# Minibinder design against a 3CxxC-type domain-containing protein

The target was a 3CxxC-type domain-containing protein, and the sequence used may represent just one domain of it.

Target sequence: MSSQRRKPVVERWSLYPRLHDRVARLLKEEGLKFKFYNVDNDINDIDECDTNIMGRFKCHNRGCSSSGWSSKKIAITIRMYPGYKYNARVYHQRCKSCNNLSRPVLDESYAERVTYWIKKWNGVEVERPDISGESNSPHNSQLCEGCKAGHCNGFVDDWEID

Starting minibinder, 79 residues: NPPRLDLSAFKSAEEAAAELMRLFAEAYPELPPDLLAAFVEERLGPEATPRQQRVYREVYKEFFKEKMRRELAEQRRQQ

Folding the sequences together gives this model.
């Protein structure tokens, strides 16, 4: 008798408030103090950026033979709000074998990329992070929830263009 | 009630944004950020064009970004 309490991932994206401490430490180096805004809306933001970060996914479908995958093209929307608040919508991806959604485990690129944009928006001179790795896998837009939401250019260079 | 801005009188989005920034700074120096989006929507009315909506949104964004930069500069001088 299998358990009915296993929870599949049904969200198309997530916020990561637990990663705020890393962002806060990096921002403090430039005298910036921002709070994580645990409310996702696109009405009151005063700046936003669609870009990519890196991480690893697991397939949580018990009937699927996939053990997981890594991505260097995880779509993310970084938003800044009035009152020194920010958040970052990290888009989920789907297992290519079973199409089930998976929420990624993120690496250091999250904090580095979020911090880069917040500093830039607040007039801090920044160097573009060189956190891109090479990926041998093409970005599959049909498996990326960011592309479905219009926040991913598919096969985009990691370079930022202002 | 502050007067409604006639956005059709401006030839460029930059001119309209500058005037809106001035009017917002004069009329609402203490406007809470969470309420500004609702205020901007009220001012646009149902007849606002998509271009007028973008101008108001750009003014909203520039107003708060400038306010934040001024506050950060003041904070750094006091530390």
């Amino acid at each position: 008798m299998s358990s009915q309490r296993r929870k599949p991932v049904v969200e198309r994206w997530s916020l990561y408030p637990r990663l705020h401490d890393r962002v806060a430490r990096l921002l403090k180096e430039e005298g910036l103090k921002f709070k994580f805004y645990n409310v996702d809306n696109d009405i009151n933001d005063i700046d936003e950026c669609d870009t990519n970060i890196m991480g690893r996914f697991k397939c949580h479908n018990r009937g699927c033979s996939s053990s997981g995958w890594s991505s260097k093209k995880i779509a993310i929307t970084i938003r800044m709000y009035p009152g020194y608040k920010y958040n970052a919508r990290v888009y989920h991806q789907r297992c290519k074998s079973c199409n089930n959604l998976s929420r990624p485990v993120l690496d250091e690129s999250y904090a580095e990329r979020v911090t880069y944009w917040i500093k830039k928006w607040n007039g801090v001179e920044v160097e573009r992070p060189d956190i891109s790795g090479e990926s041998n896998s093409p970005h599959n837009s049909q498996l990326c929830e960011g592309c479905k939401a219009g926040h991913c250019n598919g096969f985009v260079d990691d370079w930022e263009i202002d | 009630n502050p007067p409604r801005l006639d956005l059709s009188a401006f030839k460029s989005a930059e001119e309209a944004a500058a005037e809106l920034m001035r009017l917002f700074a004069e009329a609402y120096p203490e406007l809470p950020p969470d309420l500004l989006a609702a205020f901007v929507e009220e001012r646009l009315g149902p007849e606002a064009t998509p271009r007028q909506q973008r101008v108001y949104r750009e003014v909203y964004k520039e107003f708060f970004k400038e306010k934040m930069r001024r506050e950060l500069a003041e904070q750094r001088r006091q530390q």

The site on the target drew on four stretches: Glu30 to Phe34, Ile43 to Asp47, Met80 to Tyr84, and Lys120 to Val124. All structures and binding effects described here were computed, and none was measured. Each round mutated the running best and was compared with it.

## Round 1: Y60T+E71V

Binder Tyr60 and Glu71, both in helix 3, were swapped for smaller, branched residues. The starting design had no reliable placement on the target, so their contacts were unknown. Computed binding went down. The variant could not be placed either, and the two mutations' effects could not be separated.

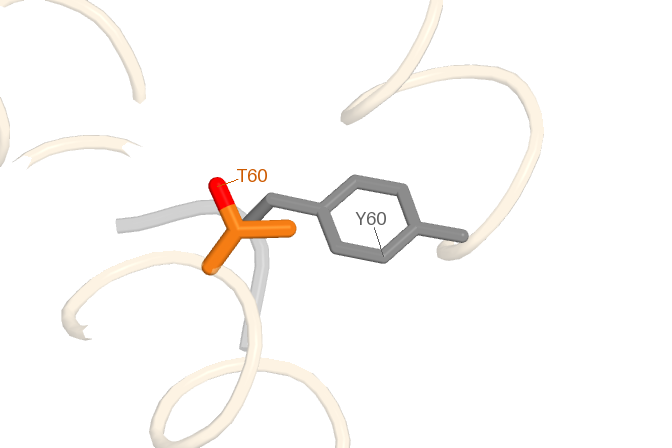
Y60T, with the old binder laid onto the new pose, the old side chain gray and the new one orange; target residues, blue in close-ups, are too distant to appear. The close-ups each come from a single predicted structure, whose polar contacts are dashed; the discussion ignores those that don't recur across predictions.

## Round 2: Y60I+E71D

The same two binder residues, their partners unknown, became isoleucine and aspartate. This pair was expected to hurt. It removed an aromatic ring and shortened an acid, but no trustworthy pose showed whether either change mattered at the interface.

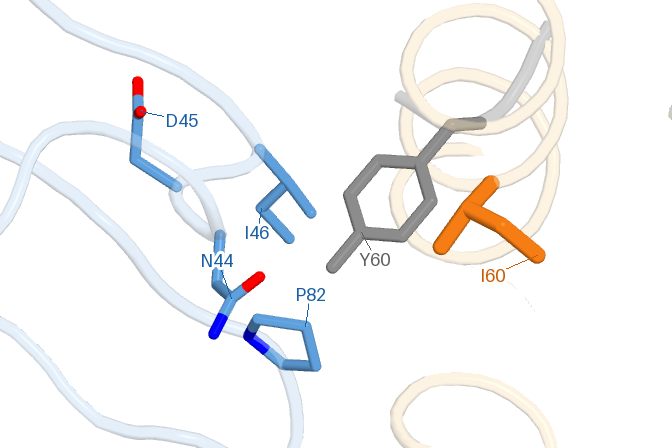
Y60I with target Asn44, Asp45, Ile46 and Pro82.

## Round 3: F64Y+E71F

In binder helix 3, Phe64 gained a hydroxyl and Glu71 gave way to an aromatic residue. Neither had assignable contacts. By the model, the variant was less likely to bind. Its placement remained uncertain, and neither mutation could be blamed individually.

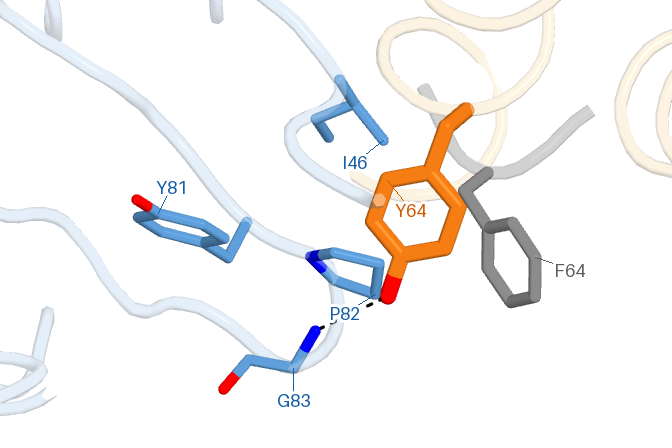
F64Y with target Ile46, Tyr81, Pro82 and Gly83.

## Round 4: K61G

Binder Lys61, in helix 3 with no established partner, lost its side chain. Predicted binding fell. No dependable contacts emerged, though glycine's flexibility may have destabilized the helix.

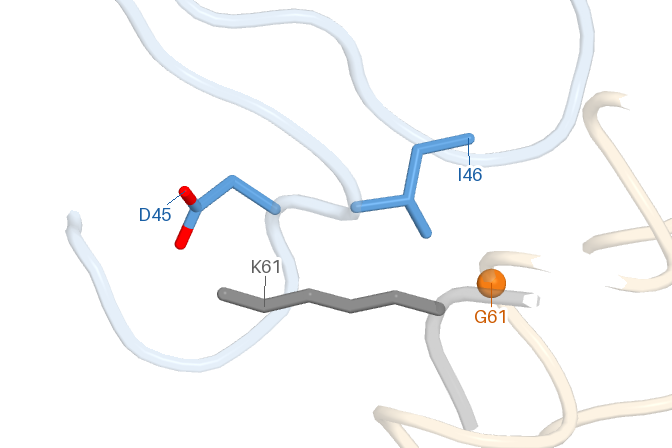
K61G beside target Asp45 and Ile46.

## Round 5: Y60E

Binder Tyr60, its contacts still undefined, was replaced by glutamate. The mutation was expected to hurt, and the pose stayed unresolved. Threonine, isoleucine and glutamate here had all appeared in poorer variants, suggesting a preference for the ring, although only glutamate was tested alone.

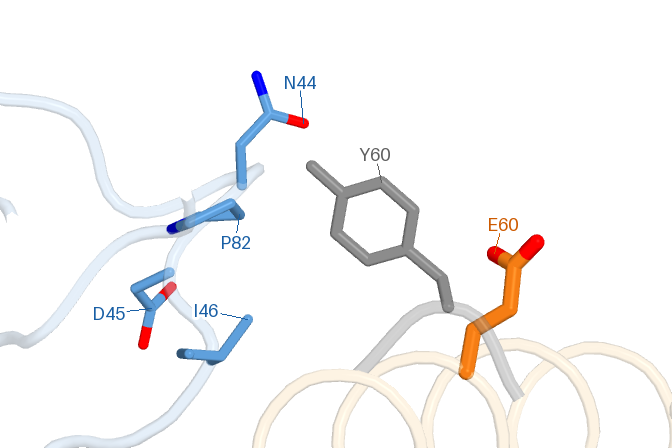
Y60E with target Asn44, Asp45, Ile46 and Pro82.

## Round 6: M68E

An acid replaced the binder's hydrophobic Met68, a helix 3 residue whose partners were unknown. Computed binding dropped. Without a credible pose, contacts could not explain why.

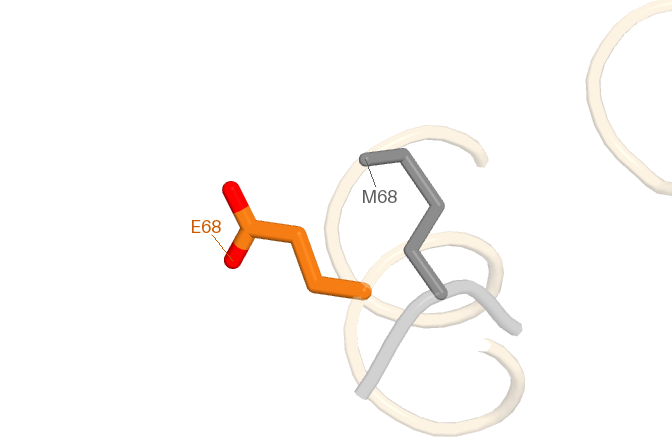
M68E, with the old binder laid onto the new pose and no target residue near enough to draw.

## Round 7: R76K

Binder Arg76, late in helix 3 and without defined contacts, became lysine. Computed binding was essentially unchanged, and the mutation was not kept. Placement was still uncertain, but preserving the positive charge may have made the swap tolerable.

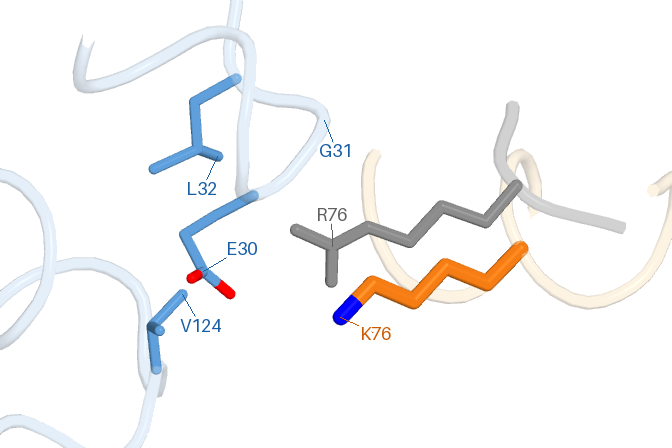
R76K with target Glu30, Gly31, Leu32 and Val124.

## Round 8: R69M+R76L

Hydrophobic residues replaced Arg69 and Arg76 in binder helix 3, neither of which had known partners. The model rated this variant less likely to bind. Two positive charges were lost together, and no reliable pose indicated which mutation mattered.

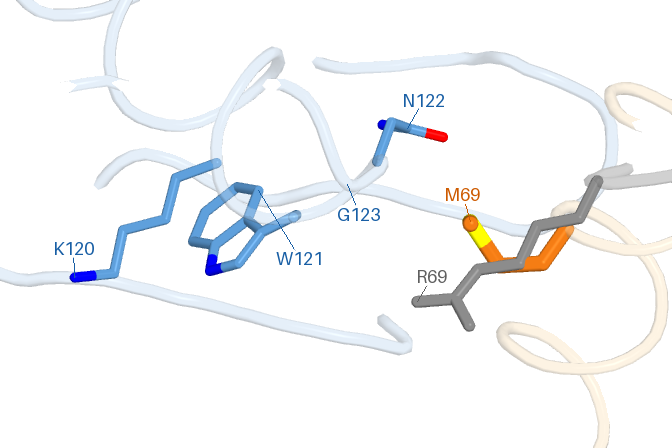
R69M with target Lys120, Trp121, Asn122 and Gly123.

## Round 9: L72P

Binder Leu72, in helix 3 with undetermined contacts, became proline. Computed binding declined, and the complex remained unresolved. Proline lacks the backbone NH that helices use for hydrogen bonding, so it plausibly distorted this segment.

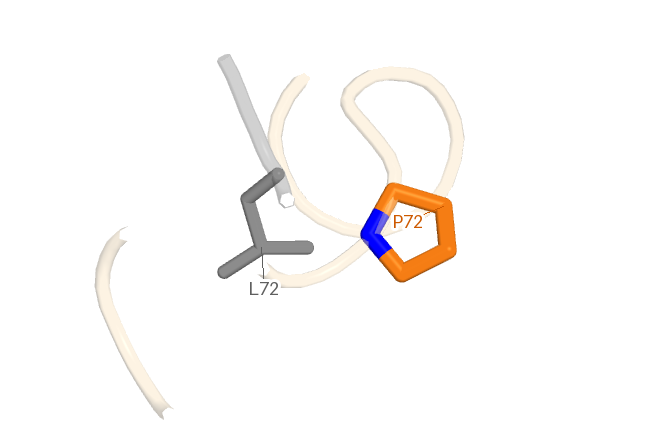
L72P, with the old binder laid onto the new pose and no target residue within drawing range.

## Round 10: L72V

Binder Leu72, its contacts still undetermined, became valine. Computed binding went up, and this variant replaced the starting design as the running best.

The binder now had a credible pose, with Val72 resting against target Leu32 and Asn122. A shorter hydrophobic side chain may have fitted that surface better than leucine, without proline's disruption of the backbone.

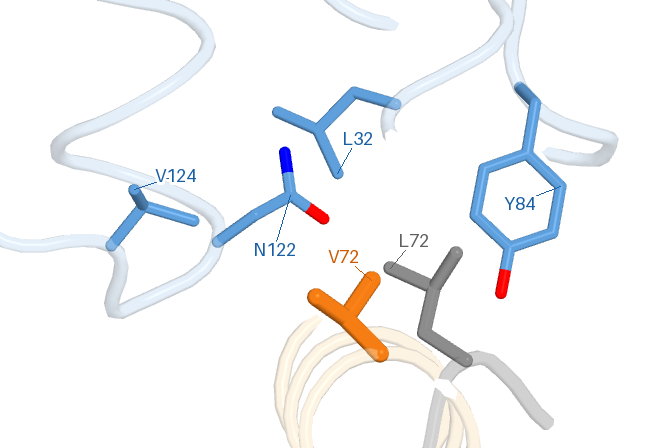
L72V with target Leu32, Tyr84, Asn122 and Val124.

## Round 11: K61L+K65Y

Two lysines in binder helix 3 were replaced with uncharged residues. Lys61 had lain against target Asp45 and Ile46, while Lys65 had touched target Asp47 and formed a salt bridge with it. Computed binding fell sharply.

The variant could no longer be placed reliably. Removing positive charge opposite two aspartates was a likely cause, though neither mutation was isolated.

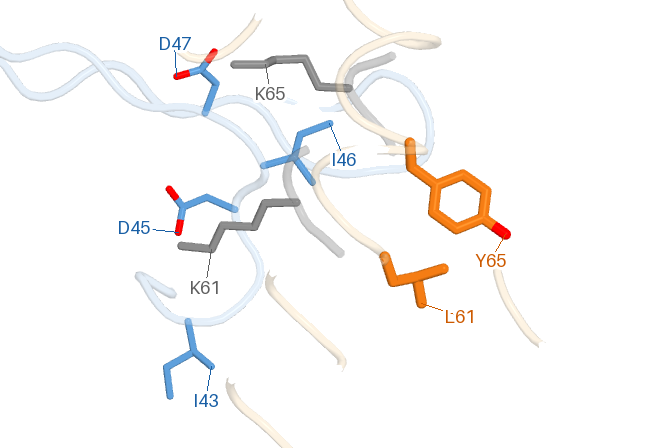
K61L+K65Y laid onto the earlier design's pose, with target Ile43, Asp45, Ile46 and Asp47.

## Round 12: E71Y

Binder Glu71, which had hydrogen-bonded to target Tyr84, became tyrosine. By the model, the result was far less likely to bind, and it had no dependable pose. A bulky phenol probably could not reproduce the carboxylate's hydrogen-bond geometry.

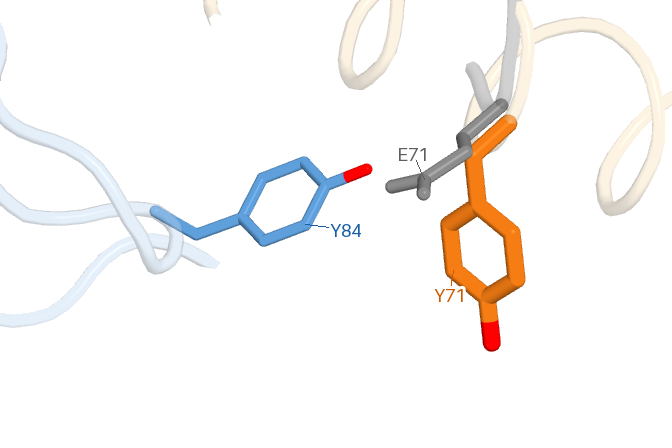
E71Y laid onto the earlier design's pose, beside target Tyr84.

## Round 13: E71M

Methionine next replaced binder Glu71, the hydrogen-bond partner of target Tyr84. The mutation was expected to hurt badly, and placement again became uncertain.

Methionine has similar reach to glutamate but accepts hydrogen bonds poorly. Together with the tyrosine result, this suggested that the carboxylate mattered. The earlier valine, phenylalanine and shorter aspartate were compatible with a need for glutamate specifically, but each had come with a second mutation.

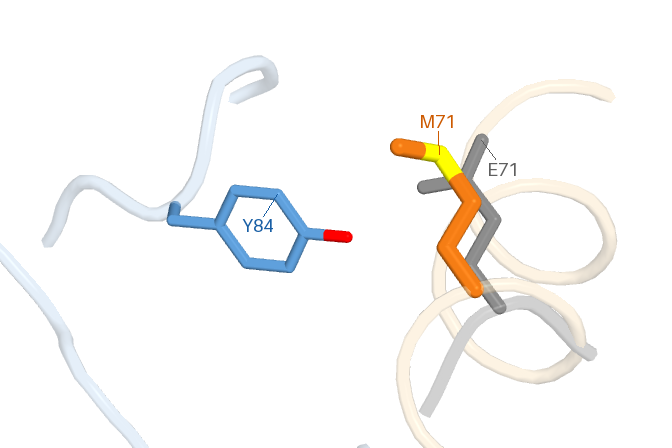
E71M beside target Tyr84.

## Round 14: P29A

Pro29, in binder helix 1, had no persistent contact with the target and was changed to alanine. Predicted binding rose, and P29A joined L72V in the running best.

Ala29 made no lasting contact either, but interactions appeared elsewhere. Binder Asp34 formed a salt bridge with target Lys85, while binder Arg57 and Tyr60 hydrogen-bonded to the backbones of target Ile43 and Asn44, respectively. Removing the proline may have let the helices settle into a more suitable arrangement.

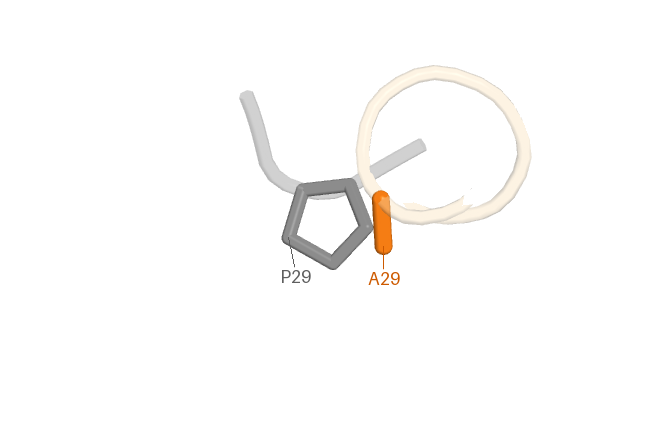
P29A, with the old binder laid onto the new pose and no target residue close enough to show.

## Round 15: M68E

Glutamate was tried again at binder Met68, which in the running best nestled against target Phe34, Met80 and Tyr84. Computed binding went down.

Glu68 touched target Pro82 and Tyr84 and hydrogen-bonded to the backbone of Gly83, and binder Val72 gained contact with target Tyr84. These gains apparently did not offset the lost packing against Phe34 and Met80, a nonpolar patch poorly suited to a charge. The outcome agreed with round 6.

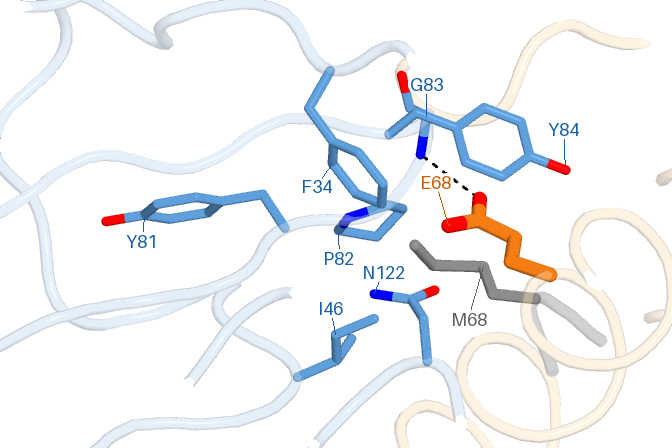
M68E with target residues including Phe34, Pro82, Gly83 and Tyr84.

## Round 16: S8A+K67Q

Binder Ser8, in a loop, became alanine, and Lys67, in helix 3, became glutamine. Neither had consistently touched the target. The pair was expected to help, and both were carried into the running best.

Neither new residue made a steady contact, so the interface did not explain the gain. An effect on the binder's own fold or charge was possible, from either mutation or both.

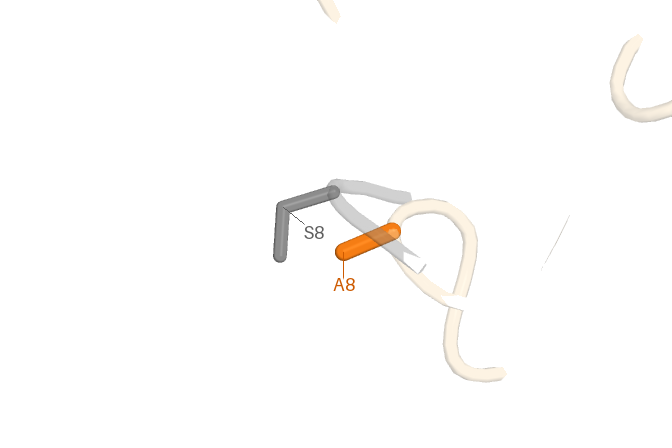
S8A, with no target residue near enough to draw.

## Round 17: M21Y+Q52H

Binder Met21 in helix 1 and Gln52 in helix 3, both lacking stable target contacts, became tyrosine and histidine. The model found this variant more likely to bind, and it became the running best.

Tyr21 and His52 also lacked regular partners on the target. Any benefit was presumably indirect and could not be assigned to one mutation.

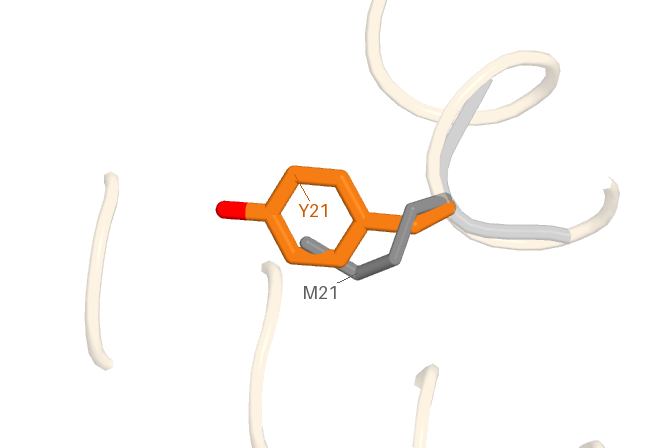
M21Y, with no target residue within drawing range.

## The overall best design

The best design came from round 17 and carried S8A+M21Y+P29A+Q52H+K67Q+L72V. By the model, it was far more likely to bind than the start, and its interface was predicted with confidence.

Final sequence: NPPRLDLAAFKSAEEAAAELYRLFAEAYAELPPDLLAAFVEERLGPEATPRHQRVYREVYKEFFKEQMRREVAEQRRQQ

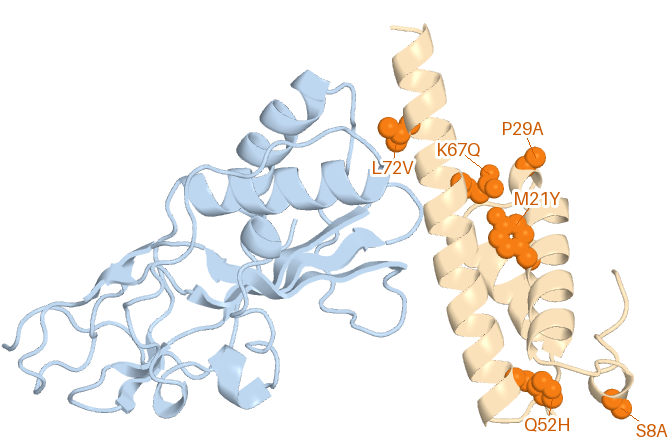
The whole final complex, with the target pale blue, the binder pale orange and side chains that differ from the start as orange spheres.

## What this target wants from a binder

The predictions favored an interface carried by binder helix 3, with a hydrophobic center. Tyr60 and Phe64 lay against target Ile46 and Pro82, Met68 covered target Phe34, Met80 and Tyr84, and Val72 met target Leu32 and Asn122. This pointed to aromatic rings at 60 and 64, a flexible nonpolar side chain at 68 and a compact one at 72, although position 64 was never tested alone. Binder Pro33, in helix 2, added packing against target Pro82.

Polar contacts surrounded that center. Binder Lys65 and Arg76 formed salt bridges with target Asp47 and Glu30, respectively, and binder Lys61 lay on target Ile46, between two aspartates. Hydrogen bonds linked binder Glu71 to target Tyr84, binder Arg57 and Tyr60 to target Asn44, and binder Arg69 to the backbone of target Trp121.

The predictions disfavored acids at binder positions 60 and 68, glycine at 61, proline at 72, replacement of Glu71, and loss of the paired positive charges at 61 and 65 or at 69 and 76. Of the retained mutations, only L72V steadily touched the target. Once a pose was established, the model favored preserving the contact face and varying positions outside it.